# Fitting a nanobody to monooxygenase YcnE

This site on monooxygenase YcnE from Methanimicrococcus mixes nonpolar side chains with acidic ones across helices, strands and loops. A binder must cover greasy surface without leaving charged groups stranded away from water or a partner.

Target sequence: MLIVNAVIKIKPGTEKEFLEKVQPLITASRKDEGCLSYALFKSTEEENSFMMIEQWENPEMLEKHSQQPHYLKFGEDAGPLMAAELSIQAYPVAD

Starting nanobody: DVQLVESGGGLVQAGGSLRLSCAASGFTVSDYLMYWGRQAPGKGREWVSFISAGEGDPAYASSVKGRFTISRDNAKNTLYLQMNNLKPEDTALYYCAKANGEGGLYSFSWGQGTQVTVSS

Predicted complex (target, then binder):
């Protein structure tokens, strides 16, 4: 099992559009093969900063997720809203 | 430009050892989630091992745990897979992969693979 923390930083003034675009991603991603959890969190300290906290059975399931239509569509819709590259941290869960 | 070049495959007898290398260019291996996958003839691709960015915490598929060791050499920008006690069922094309975050999406970059053949 791996945990993924994806830090998302958006341009000022784009939060409403971002939240509208990300909701279909969240709903669909929870149904992807090997997805154990998928939830968006907003920073309380840094404006325009979010984290997607995800759990996946293995890296192959994460790779399959990255190729899904709902994921690719989010990339197209949200790309113009991004203030920085997506920062991804992924960790194994010890047994 | 991102490139991953695997090497170190070959023919080996059961019980033997091989070390696979994945030479990377265009990025720093310690900054990304890196992993080894494999594909046997007539089968789907399966994951073998991964190593996290930064501190480099490893994980292994149950079929290889205790026999295989993933590591990296940051000075050479190279990912390794040490394979010990090889079995005929380990015969496959082995790929290294990099998780990308470019353009606001996860994606994966792959090498072309290196063949490992284990004879009984």
């Amino acid at each position: 099992m791996l945990i993924v923390n994806a830090v998302i930083k958006i341009k000022p003034g784009t939060e409403k559009e971002f939240l509208e675009k990300v909701q279909p991603l969240i709903t669909a991603s929870r149904k992807d093969e090997g997805c154990l959890s998928y939830a968006l969190f907003k920073s309380t300290e840094e404006e325009n900063s979010f984290m997607m906290i995800e759990q996946w059975e293995n890296p192959e399931m994460l790779e399959k997720h990255s190729q899904q239509p709902h994921y690719l569509k989010f990339g197209e819709d949200a790309g113009p809203l991004m203030a920085a590259e997506l920062s991804i941290q992924a960790y194994p869960v010890a047994d | 430009d991102v490139q991953l070049v695997e090497s170190g495959g070959g023919l080996v007898q059961a019980g033997g050892s091989l070390r696979l290398s994945c030479a990377a260019s265009g990025f720093t291996v310690s900054d990304y989630l890196m992993y080894w996958g494999r594909q046997a003839p007539g089968k789907g691709r399966e994951w073998v091992s991964f190593i996290s960015a930064g501190e480099g915490d490893p994980a292994y598929a149950s079929s290889v745990k205790g026999r295989f060791t993933i590591s990296r050499d940051n000075a050479k920008n190279t990912l390794y897979l040490q394979m010990n006690n090889l079995k005929p069922e380990d015969t496959a094309l082995y790929y290294c992969a990099k998780a990308n975050g470019e353009g606001g999406l996860y994606s994966f970059s792959w090498g072309q693979g290196t063949q490992v053949t284990v004879s009984s």

All structures and effects on binding here are computational judgments of a modelled interface, not measurements. Numbering is sequential along each chain, not an antibody scheme. Each mutation is made in the nanobody's current lead, initially the starting design.

## Y106->N

Q: Would the Y106->N mutant lose grip on the target?

A: Yes, its predicted grip loosens. In CDR3, Y106 hydrogen-bonds to target E54 and nestles among L62, H65, S66, Y71 and I88. The mutant cannot be placed reliably, but asparagine is probably too short to fill this pocket.

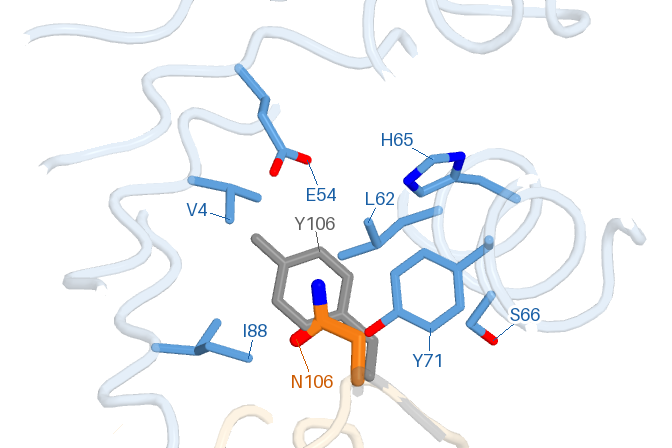
Y106->N, with the old side chain gray, the new one orange, and target residues including E54, H65 and Y71 blue. Here and below, any dashes link polar atoms that lie close in one sampled model; the description keeps to bonds found in a majority of the models.

## G104->I

Q: Would G104->I outcompete the current lead?

A: Yes, it is predicted to, and it becomes the current lead. Glycine in CDR3 only grazes target Y71 and L86, whereas isoleucine rests against F74, G75 and M82, probably burying more nonpolar surface. Binder G103 also gains a backbone-to-backbone hydrogen bond with target L86.

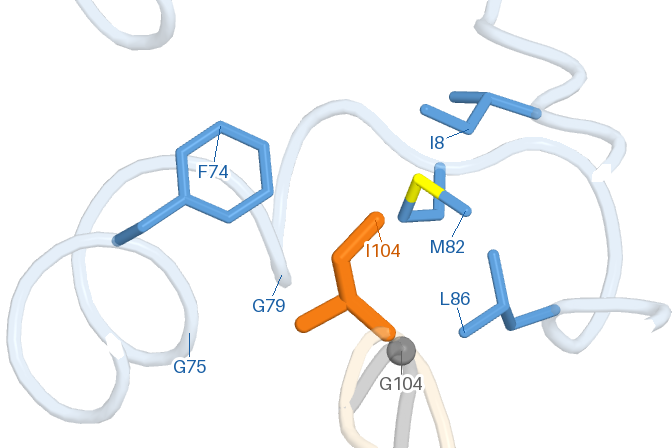
G104->I beside target F74, G75 and M82.

## A99->L

Q: Is A99->L a mutation I'd regret ordering?

A: No, predicted binding improves, and it is carried forward. This CDR3 alanine makes no lasting contact, while leucine reaches target L62 and I88, plausibly filling a hydrophobic gap. Binder Y106 gains a hydrogen bond to target H65, although binder I104 leaves target F74.

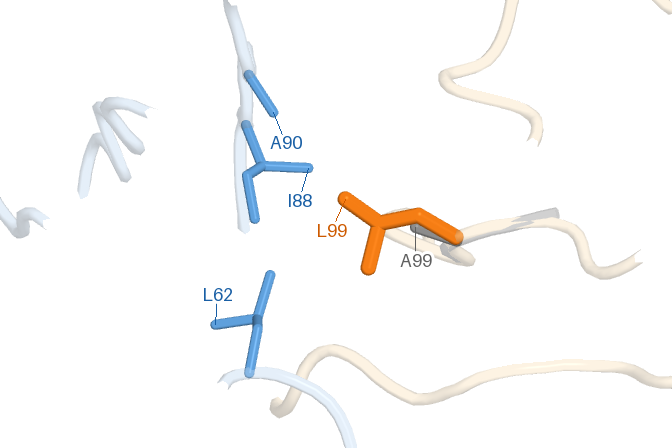
A99->L near target L62, I88 and A90.

## L99->Y

Q: With L99->Y as the only difference, would binding remain the same?

A: No, it is predicted to fall sharply. Tyrosine keeps target L62 but loses I88, and binder S52 parts from target Y91. The rigid, polar-tipped ring probably fits this space poorly.

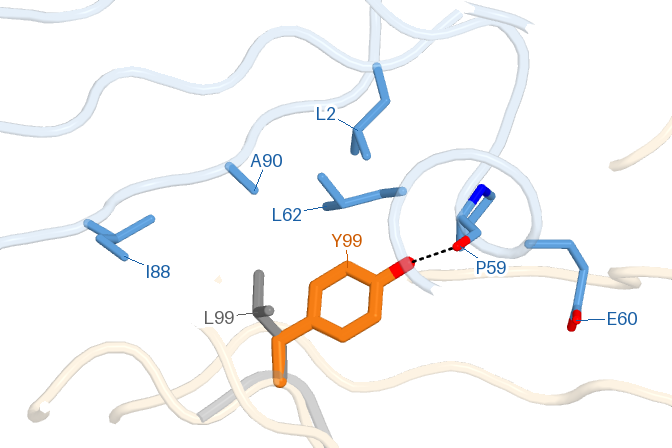
L99->Y with target L62, I88 and A90.

## Y106->F

Q: Is Y106->F a stronger or weaker binder than the current lead?

A: A weaker one, as modelled. Phenylalanine preserves most of the packing but loses the hydrogen bonds to target E54 and H65. Only the hydroxyl is removed, which suggests that these bonds matter.

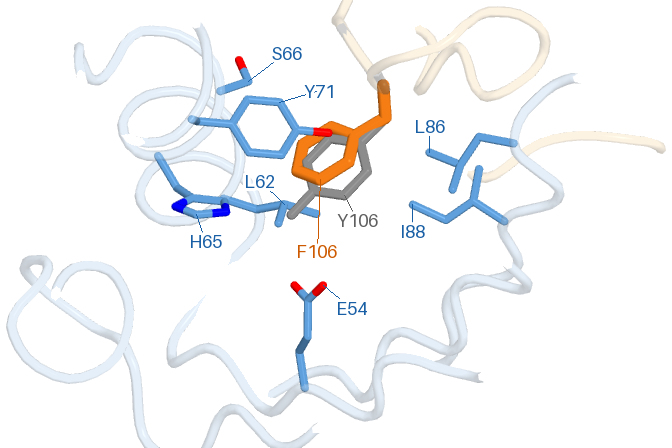
Y106->F among target E54, H65 and Y71.

## L33->F

Q: Would L33->F loosen the nanobody's hold?

A: No, its predicted hold tightens, making this mutant the current lead. Leucine in CDR1 touches target A90, and phenylalanine extends to L2 and P59 as well. Wider nonpolar coverage seems to outweigh binder L99 losing contact with target L62.

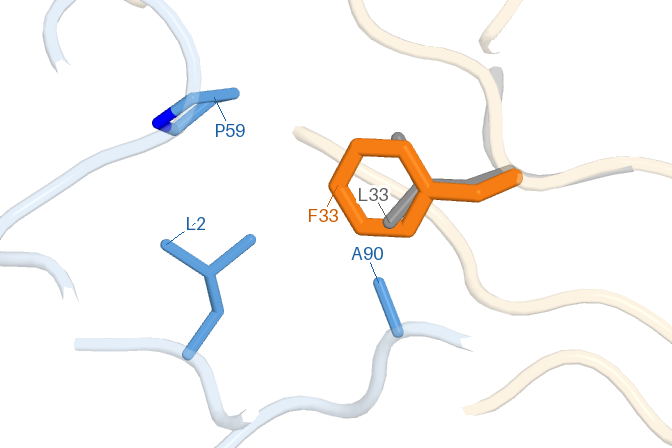
L33->F beside target L2, P59 and A90.

## F108->I

Q: Would F108->I beat the current lead to the target?

A: No, it is expected to lose. In CDR3, F108 lies against target L62 and E63, but isoleucine retains only E63, perhaps lacking the ring's reach. Binder Y35 and R45 also lose their bonds to target E60.

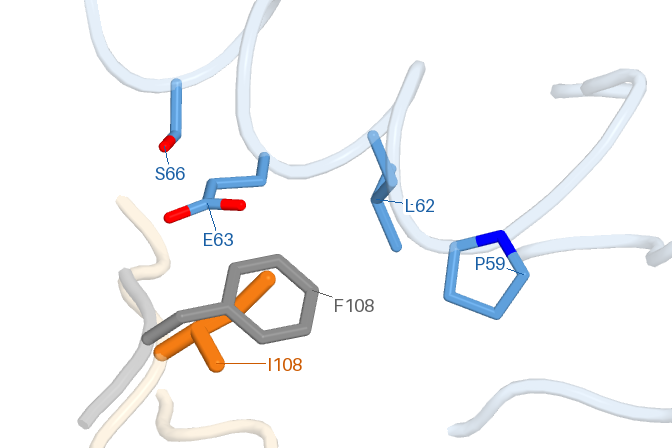
F108->I near target L62 and E63.

## E102->R

Q: Would I regret ordering E102->R?

A: Probably, since computed binding gets worse. A positive charge near target E85 sounds attractive, yet this CDR3 position only brushes it before and after. Binder I104 gains packing, while binder Y35 and R45 lose their bonds to target E60. Those losses may contribute, as the local contacts do not explain the result.

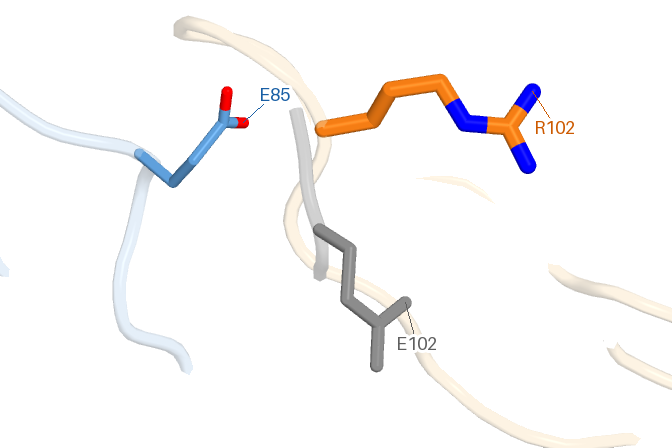
E102->R next to target E85.

## F108->R

Q: If F108->R were the only change, would binding hold steady?

A: No, a large decrease is predicted. Arginine touches target E63 without forming a salt bridge and gives up L62. Despite some new contacts elsewhere, binder F33 and Y35 come off target P59. A flexible, charged side chain seems a poor substitute for the ring.

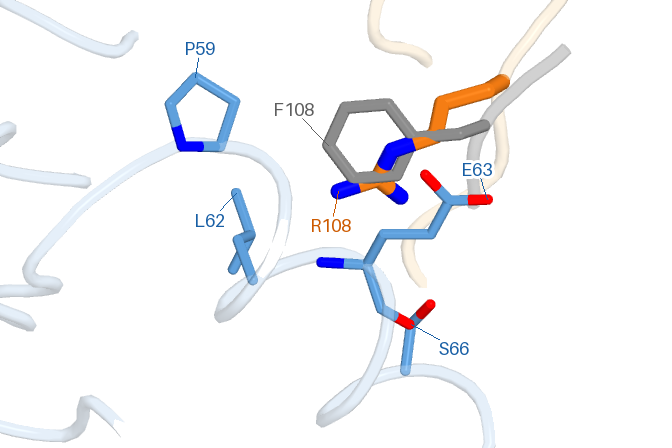
F108->R with target P59, L62 and E63.

## F108->S

Q: Which better describes F108->S, stronger or weaker than the current lead?

A: Far weaker, by prediction. Serine holds neither target L62 nor E63, and binder Y35 and R45 again let go of target E60. So small a side chain probably leaves a gap.

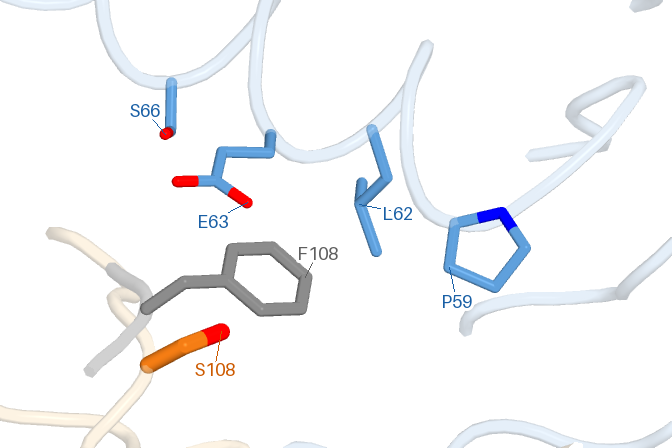
F108->S beside target L62 and E63.

## Y106->P

Q: If Y106->P were made, would its grip slip?

A: Yes, the modelled grip weakens. Proline keeps the backbone hydrogen bond to target Y71 and contact with I88, but loses the remaining packing and the bonds to E54 and H65. The backbone bond evidently cannot replace a filled pocket.

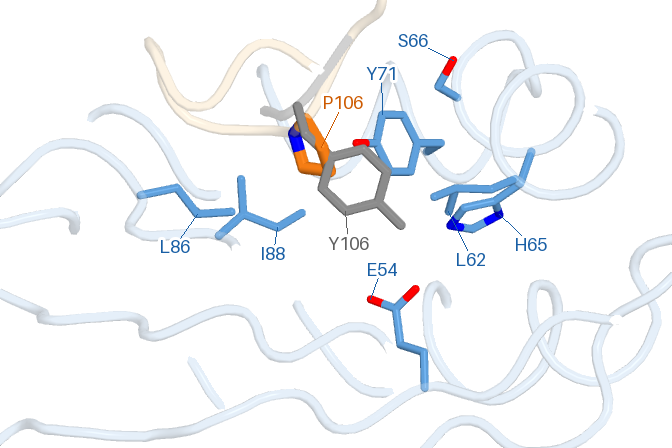
Y106->P among target E54, H65, Y71 and I88.

## Y106->H

Q: Would Y106->H win a competition with the current lead?

A: No, the prediction has it losing. Histidine hydrogen-bonds to target Y71 and touches L86 and I88, but misses E54, L62, H65 and S66. A polar ring apparently also needs tyrosine's length.

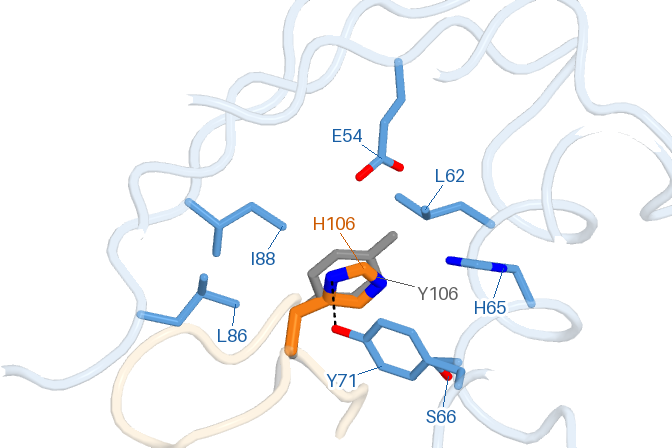
Y106->H with target E54, Y71, L86 and I88.

## E102->D

Q: Is E102->D an order I'd regret, binding-wise?

A: Not really, as predicted binding is about the same. Aspartate keeps the charge and merely skims target E85 and L86, so little seems to be at stake. The current lead retains E102.

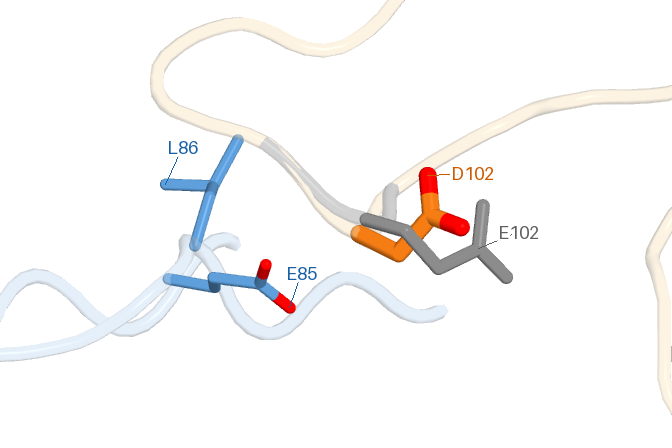
E102->D near target E85 and L86.

## L99->K

Q: Would binding stay the same with L99->K alone?

A: No, it is computed to drop steeply. Leucine sits against target I88, and the lysine mutant yields no trustworthy arrangement to inspect. Placing a charge in nonpolar surroundings is a likely cost.

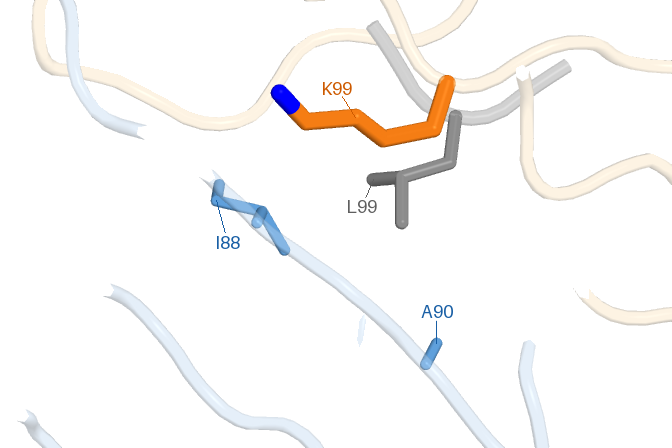
L99->K beside target I88 and A90.

## L105->Y

Q: Does L105->Y make a stronger binder or a weaker one?

A: A weaker one is predicted. Tyrosine keeps this CDR3 leucine's contacts with target Y71, L72 and G75 and adds hydrogen bonds to the backbone of L72 and E76. However, binder Y106 loses its bond to target E54, which may be worth more.

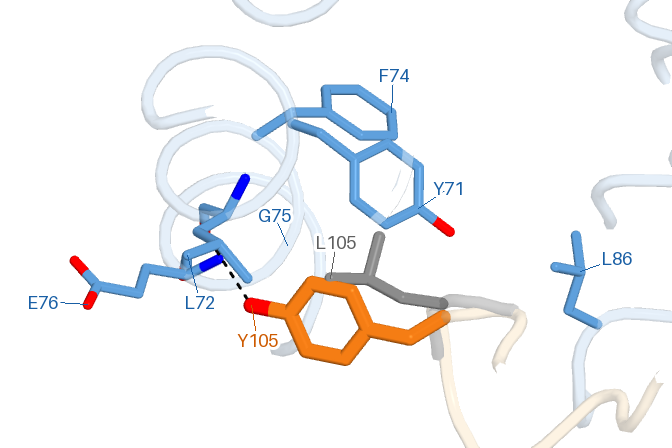
L105->Y with target Y71, L72, G75 and E76.

## Y35->R

Q: Would Y35->R cost the nanobody any grip?

A: No, its predicted grip is about unchanged. In CDR1, tyrosine touches target P59 and hydrogen-bonds to E60. Arginine bonds to the target's P59 backbone and forms salt bridges with E60 and E63, but the cost of stripping water from these charges may cancel the gain. The current lead keeps Y35.

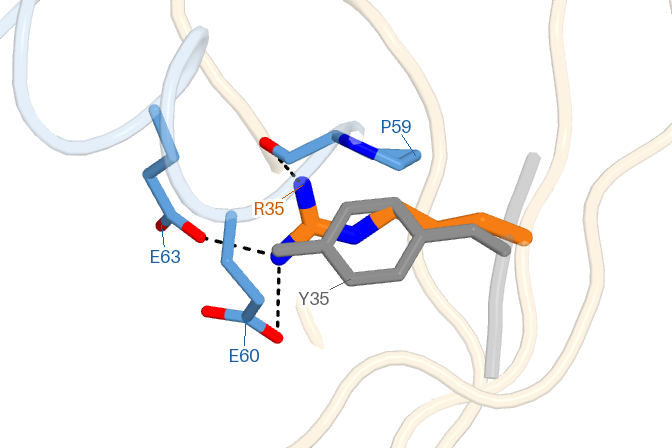
Y35->R near target P59, E60 and E63.

## The resulting design

The best design overall carries G104->I + A99->L + L33->F. Its interface is modelled with confidence, and its predicted binding is far better than the start's.

Final sequence: DVQLVESGGGLVQAGGSLRLSCAASGFTVSDYFMYWGRQAPGKGREWVSFISAGEGDPAYASSVKGRFTISRDNAKNTLYLQMNNLKPEDTALYYCAKLNGEGILYSFSWGQGTQVTVSS

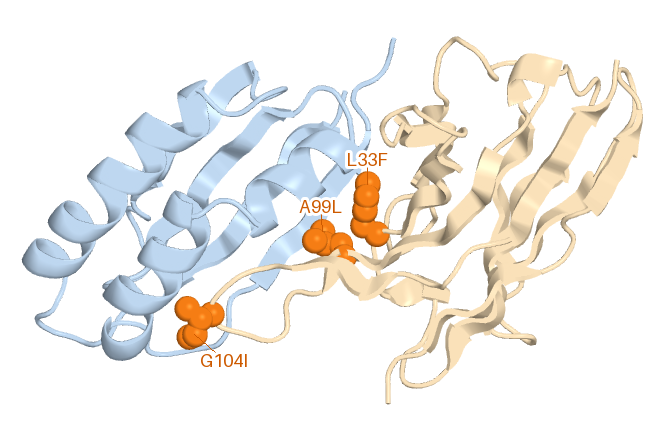
The whole final complex, with the target pale blue, the binder pale orange and side chains that differ from the start as orange spheres.

## What this target wants

The predictions favor a CDR3 anchored by tyrosine at 106, whose hydroxyl reaches target E54 and H65, and phenylalanine at 108, against target L62 and E63. Around them they favor aliphatic side chains: binder L99 on target I88, binder I104 on target G75, G79 and M82, and binder L105 on target Y71 and L72. Binder F33 and F50 supply aromatic cover for target L2 and P59. Acidic target E60 and E63 pair with framework R45, and either tyrosine or arginine serves at binder position 35.

The predictions disfavor removing the hydroxyl or shortening the side chain at 106, giving up the ring at 108, tyrosine or lysine at 99, tyrosine at 105 and arginine at 102. Well-fitted nonpolar additions improve modelled binding here, while extra charges and hydrogen bonds offer no guarantee.